A minibinder for ubiquitin-like-specific protease 1A

The surface we are looking at combines helices, strands and loops, with hydrophobic side chains lying among charged ones. It belongs to ubiquitin-like-specific protease 1A from asterids, and a 66-residue minibinder covers it with two helices.

Here is the target: MDSGFWQFVKKAYHEMGNPGRKNLEYEFGKELVNYVKGVIPSLGKPWSICRYLYLPYCIPRSHWFAIEVDLQERQINILDSLPSSVHDAQLSNYMKPVRMVIPWLMKLHVNENYNTSMLKYKRVRPLPEQNNGSDCGLFTVKFIEFSLAGLDLSLVQAEHMMMWRVKMAAEIFAWHFDP

Here is the starting binder: MSDKQMQKLLTHIIKQLGKIYSVLKKARKKLGGKDKEIDKAMDIVEKLMAQAFDMLYEVAERRRNQ

This is the structural model for those sequences.
Amino acid sequence: MDSGFWQFVKKAYHEMGNPGRKNLEYEFGKELVNYVKGVIPSLGKPWSICRYLYLPYCIPRSHWFAIEVDLQERQINILDSLPSSVHDAQLSNYMKPVRMVIPWLMKLHVNENYNTSMLKYKRVRPLPEQNNGSDCGLFTVKFIEFSLAGLDLSLVQAEHMMMWRVKMAAEIFAWHFDP
Amino acid sequence: MSDKQMQKLLTHIIKQLGKIYSVLKKARKKLGGKDKEIDKAMDIVEKLMAQAFDMLYEVAERRRNQ
């Protein structure tokens, strides 16, 4: 069962094939349309009122990172806490689905005049880096959270992730003592 | 459960999924890069992670709007 934006994008990319006039006839699945309309995630914002989209993105079998999609400048900014995990040459292939599908979602469901050429992309550097092989999900969450709050991403620190874990364990323990 | 507590719980779940994923990645590498059962397990973790991200977004957005 597919779940998550990145899987629906990969499926759509495969189904659409090469860009062109045939893509005007493509019918996106309800899940992607629901992301565009702000139905998924619940309390999401419709893309019609957004300049920036902040999304988790998965490279299967490998790694999670956050993406910031600037719909106005037509650029995907990759917020990756472990850039050594995926070399730049491999990254190009992994980014093609989202670079192609997002402009077509915009054109077909938001703004019929939206330019459908593939989005540009780049890695944002420097960024805080994870110091283990397991925290890419946490850094993804924090990069999105701080971006939405307008906070400096350099404030996302690996050692603070350990302290959050200890604090959460203590709070779960305290719940057992609050009838 | 409060939204603050739920946000912390979901973030903890994402941490634990990341640990499981890391173990599965190492096991997959030791087995030569493909193993049917490891790949199935990694698919499940990837889907659970995506669901947790969506749930966390909702809770965090609800808190921001208060």

Structures and outcomes alike are computed rather than measured, each effect coming from a comparison of predicted interfaces. Every variant is made from, and judged against, the best design so far, which we call the baseline. Residues are the binder's unless marked as the target's.

We begin with K15L and E58R, which leave predicted binding essentially unchanged. On the first helix, position 15 trades a salt bridge with target D135 for contact with target R165. On the second, position 58 touches target S42 with either charge. Neither edit is kept.

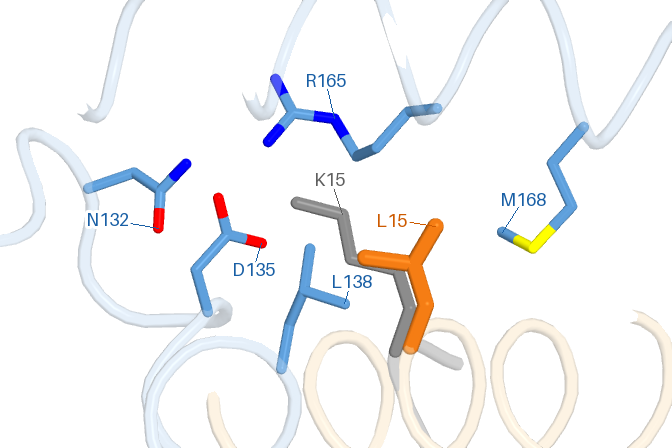
K15L, with the old side chain gray, the new one orange, and target residues including D135 and R165 blue. Here and below, any dashes link polar atoms that lie close in one sampled model; only those that persist from model to model count as bonds in the text.

With S22D, K47E and Y57F, the modelled interface improves. D22 adds target G133 to its contact with target S134, while E47 largely withdraws from the target's N-terminus. Without its hydroxyl, the ring at 57 moves from target P41 to target P56, V141 and I144, a hydrophobic patch that plausibly suits phenylalanine. We cannot divide the credit, and all three enter the baseline.

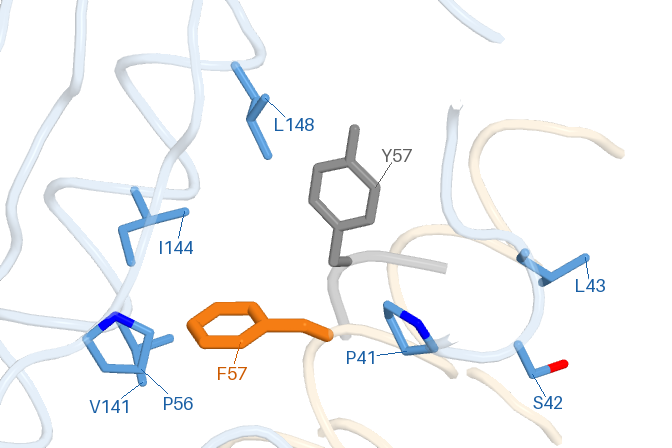
Y57F among target P41, P56, V141 and I144.

E47I makes no real difference to predicted binding. Glutamate only grazes target S3, and isoleucine rests against target M1 instead, suggesting that this edge contributes little. E47 stays.

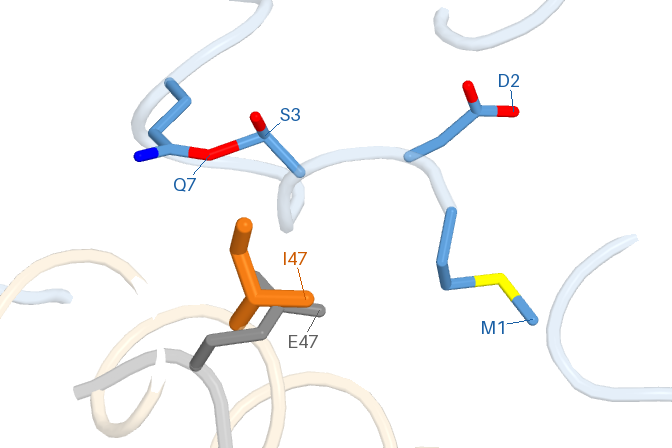
E47I beside target M1 and S3.

Next come D43E, F53L and R63K, and predicted binding is reduced. F53 sits in a pocket formed by target P56, W64, G137, T140 and V141, and the smaller leucine reaches only the first two. E43 loses a salt bridge to target R61, while position 63 has no lasting contact either way. Both the pocket and the bridge could matter.

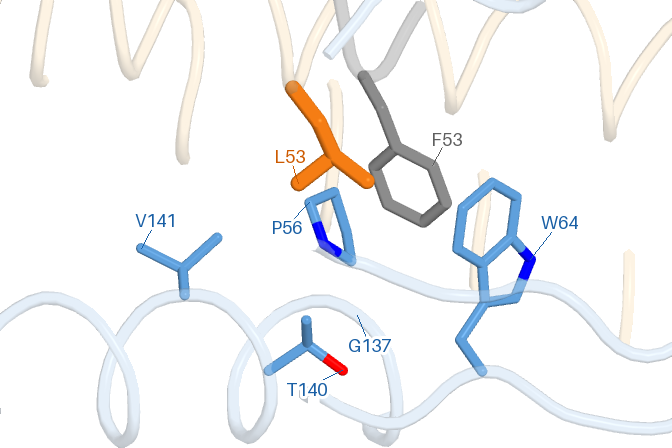
F53L with target P56, W64, G137, T140 and V141.

Pairing Y21Q with F53I gives a predicted loss. Y21 hydrogen-bonds to the backbone of target R61 and S62, and glutamine gives up both bonds. Isoleucine at 53 lets go of target G137 and T140. Both replacements may simply lack the reach of the rings.

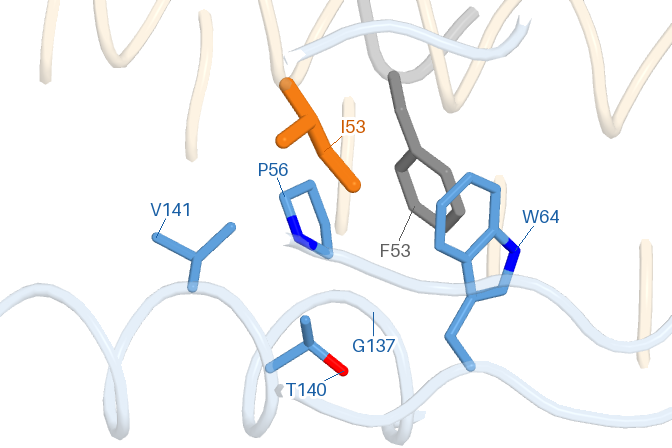
F53I with target P56, W64 and V141.

Now we take K15L alone, and predicted binding is improved. Lysine's salt bridge with target D135 again gives way to leucine lying against target R165. A neutral side chain may be a better neighbour for that arginine than another positive charge. The earlier tie could reflect E58R or the different background. L15 joins the baseline.

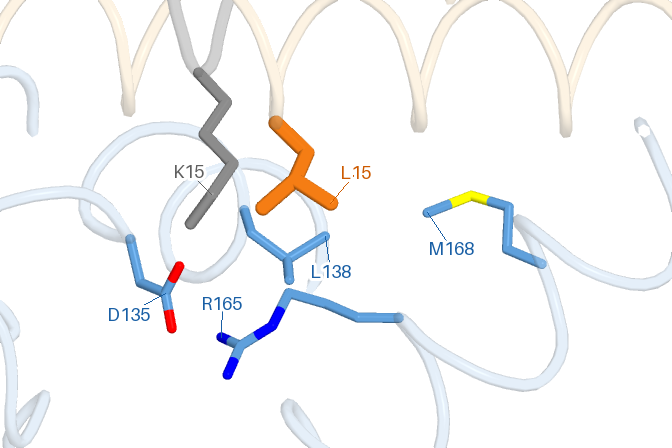
K15L near target D135, L138, R165 and M168.

Under G18A, E46S and E58Q, the modelled interface deteriorates sharply. In the baseline, G18 lies close to target S134, E46 forms a salt bridge and a hydrogen bond with target R61, and E58 touches target P41 and S42. The variant cannot be placed reliably on the target, so we have no new contacts to explain the loss.

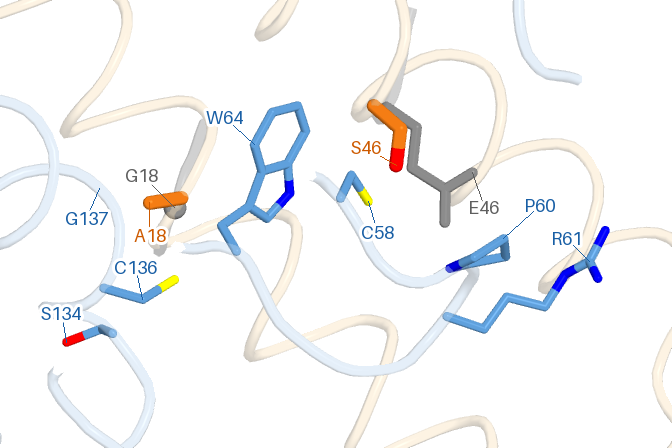
E46S and G18A with target C58, R61, W64 and S134.

F53Y, F57Y and E58F bring a large predicted loss. Y53 stays in the pocket and hydrogen-bonds to the backbone of target G137, but Y57 leaves target P56 and I144, and F58 shifts to target L43. Hydroxyls may be costly to bury in this hydrophobic region, though no edit is isolated.

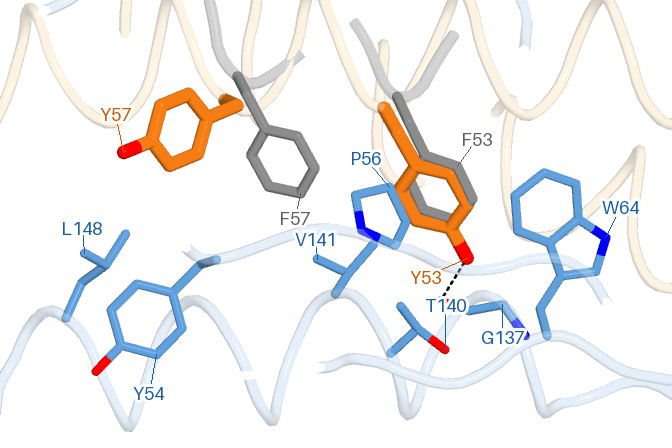
F53Y and F57Y with target Y54, P56, W64, G137 and L148.

The single edit I14T greatly reduces predicted binding. Isoleucine covers target G137 and V141, whereas threonine retains only the glycine contact. F53 touches those same residues from the other helix, so a smaller, polar side chain probably opens a gap in a shared hydrophobic core.

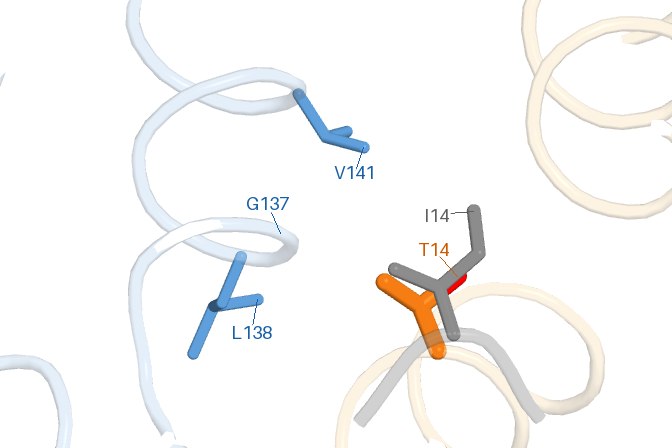
I14T against target G137, L138 and V141.

When we combine G18F, D39A and E47K, the modelled interface deteriorates badly. The new ring meets target W64, C136 and G137, while I14 loses touch with that glycine, which suggests crowding. A39 gives up a salt bridge to target R61, and K47 detaches from the target's N-terminus. Added contacts need not mean a better fit.

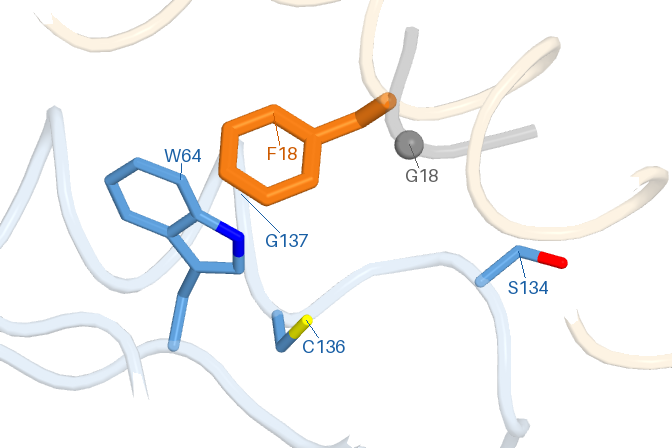
G18F among target W64, S134, C136 and G137.

E46D with A60V yields a predicted gain. The shorter acid loses its salt bridge to target R61, but keeps the hydrogen bond to that residue's backbone and adds one to target W64. V60 just brushes target E145 and L148, where alanine had no stable contact. The new bond is a plausible cause, although the edits are not separated. Both are carried forward.

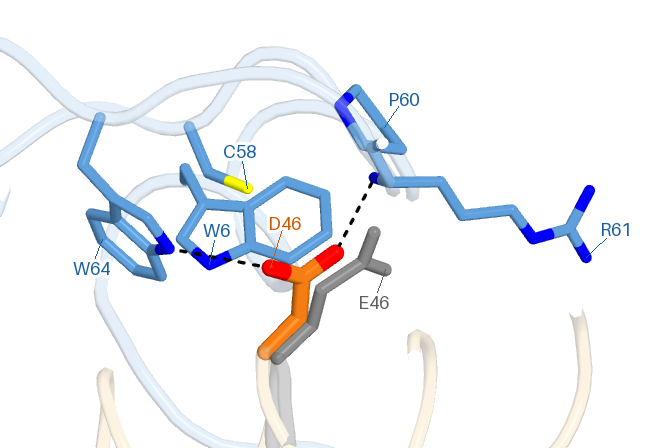
E46D with target C58, R61 and W64.

From this baseline, D46G, F53L and L56I reduce predicted binding severely. Glycine forfeits both hydrogen bonds of D46, and leucine again fills only part of the pocket at 53. Position 56 holds on to target V141, so the first two edits are the likelier causes.

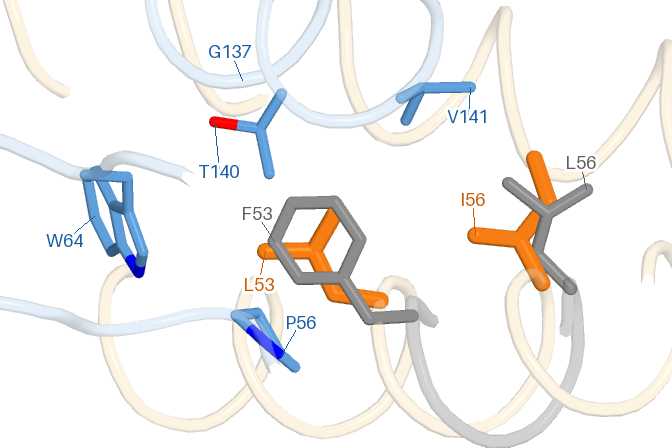
F53L and L56I with target P56, W64 and V141.

For D46S and E61R, the result is a predicted loss. R61 on the binder expands a contact with target L43 to include target G44, L148 and the backbone of target S42. Serine, however, makes neither of the hydrogen bonds of D46, which may outweigh those additions.

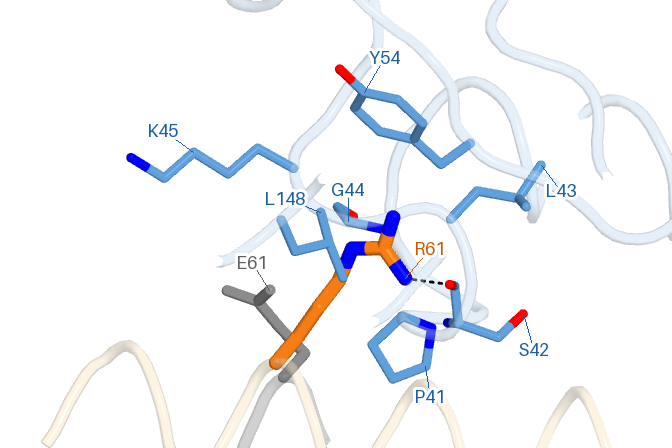
E61R near target S42, L43, G44 and L148.

With R28M, F53H and E61L, predicted binding falls steeply. Histidine bonds to the backbone of target G137 but loses target V141, and is probably too small and polar for this pocket. M28 also drops a hydrogen bond to the backbone of target R61, and L61 only skims target L43, so the blame may be shared.

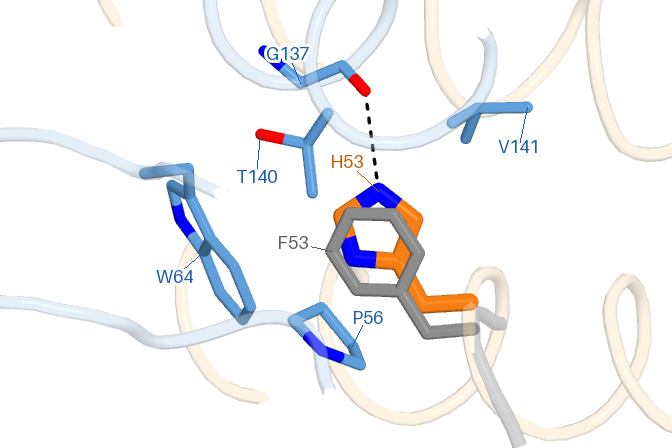
F53H with target P56, W64, G137 and V141.

K19Y, D39S and D43S leave the modelled interface about level. Y19 settles against target S134, which lysine only grazed, and hydrogen-bonds to target R165. The serines surrender two salt bridges to target R61, with S43 making a hydrogen bond instead. Either gains and losses cancel or those bridges matter little. The baseline stands.

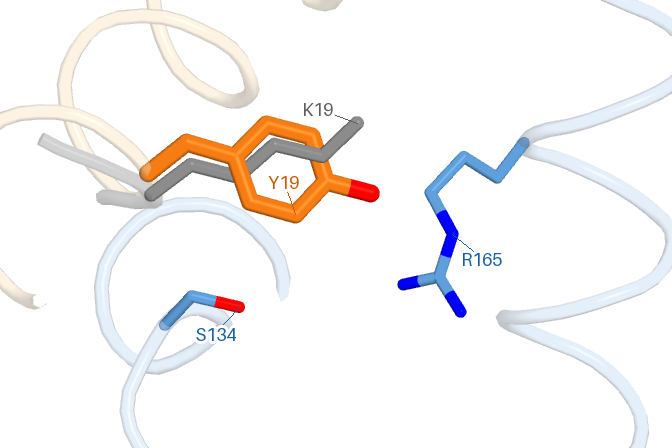
K19Y beside target S134 and R165.

After K8R and D39T, predicted binding is much the same. Arginine preserves the salt bridge to target E171 but loses target W175. Threonine still touches target R61 without the charge pairing, suggesting that the acid at 39 is dispensable. We keep neither.

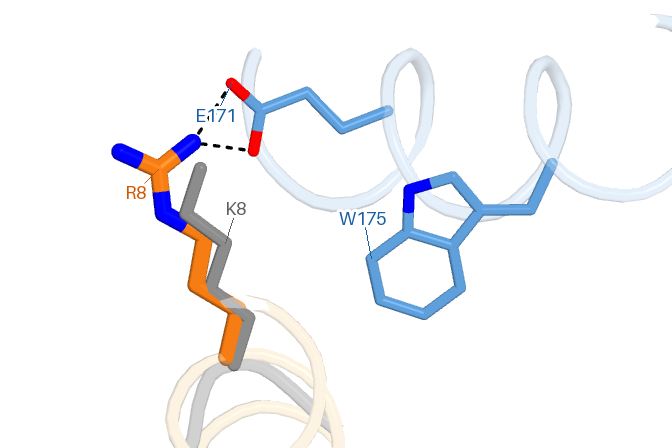
K8R beside target E171 and W175.

On its own, E61L produces no clear predicted gain or loss and is not adopted. Leucine keeps target L43 and adds target P41. This points to F53H or R28M as the source of the earlier steep fall.

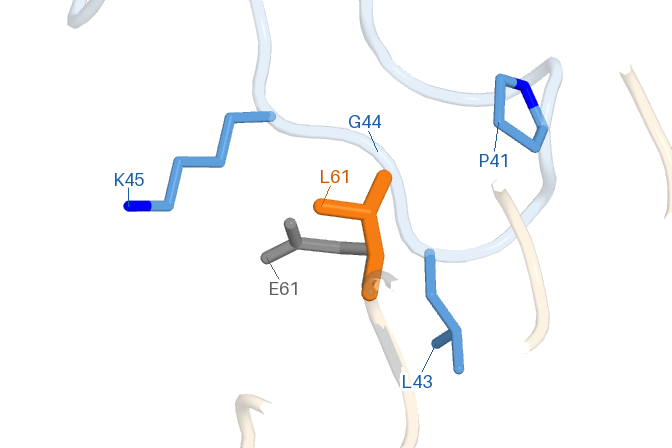
E61L near target P41 and L43.

H12V leaves predicted binding about where it was. Valine touches target M168 and I172 just as histidine does, so the ring appears unnecessary. H12 remains.

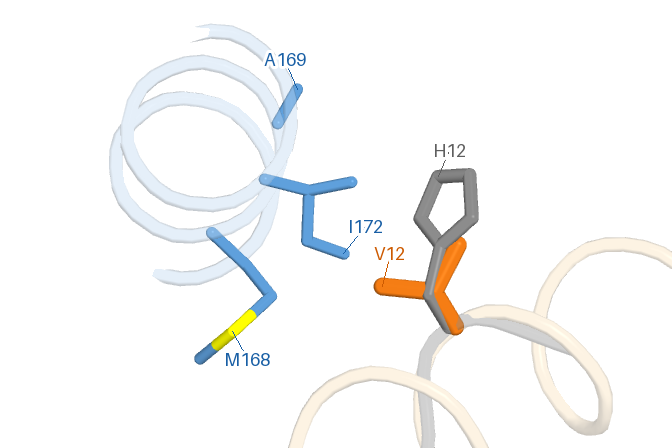
H12V against target M168, A169 and I172.

The best design overall carries K15L, S22D, E46D, K47E, Y57F and A60V. Its interface is modelled with confidence, and its predicted binding is greatly improved over the start.

Here is its sequence: MSDKQMQKLLTHIILQLGKIYDVLKKARKKLGGKDKEIDKAMDIVDELMAQAFDMLFEVVERRRNQ

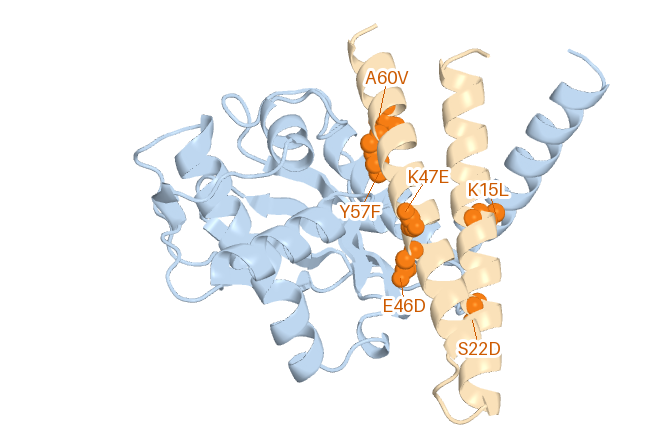
The final complex, with the target pale blue, the binder pale orange, and side chains that differ from the start as orange spheres.

So what does this target want? The predictions favor a hydrophobic core, with isoleucine at 14 and phenylalanines at 53 and 57 covering target P56, W64, G137, V141 and I144. Beside it, they favor leucine over lysine at 15, next to target R165. The evidence is cleanest at 14 and 15, where single edits isolate the effect.

Around that core, the favored designs make hydrogen bonds to target R61, S62 and W64 through tyrosine at 21 and aspartate at 46. Positions 8, 12, 39, 47 and 61 each tolerate at least one substitution. The predictions argue against a small polar residue at 14 and, less directly, against smaller or more polar residues at 53, tyrosine at 57, removing the acid at 46, and enlarging glycine 18.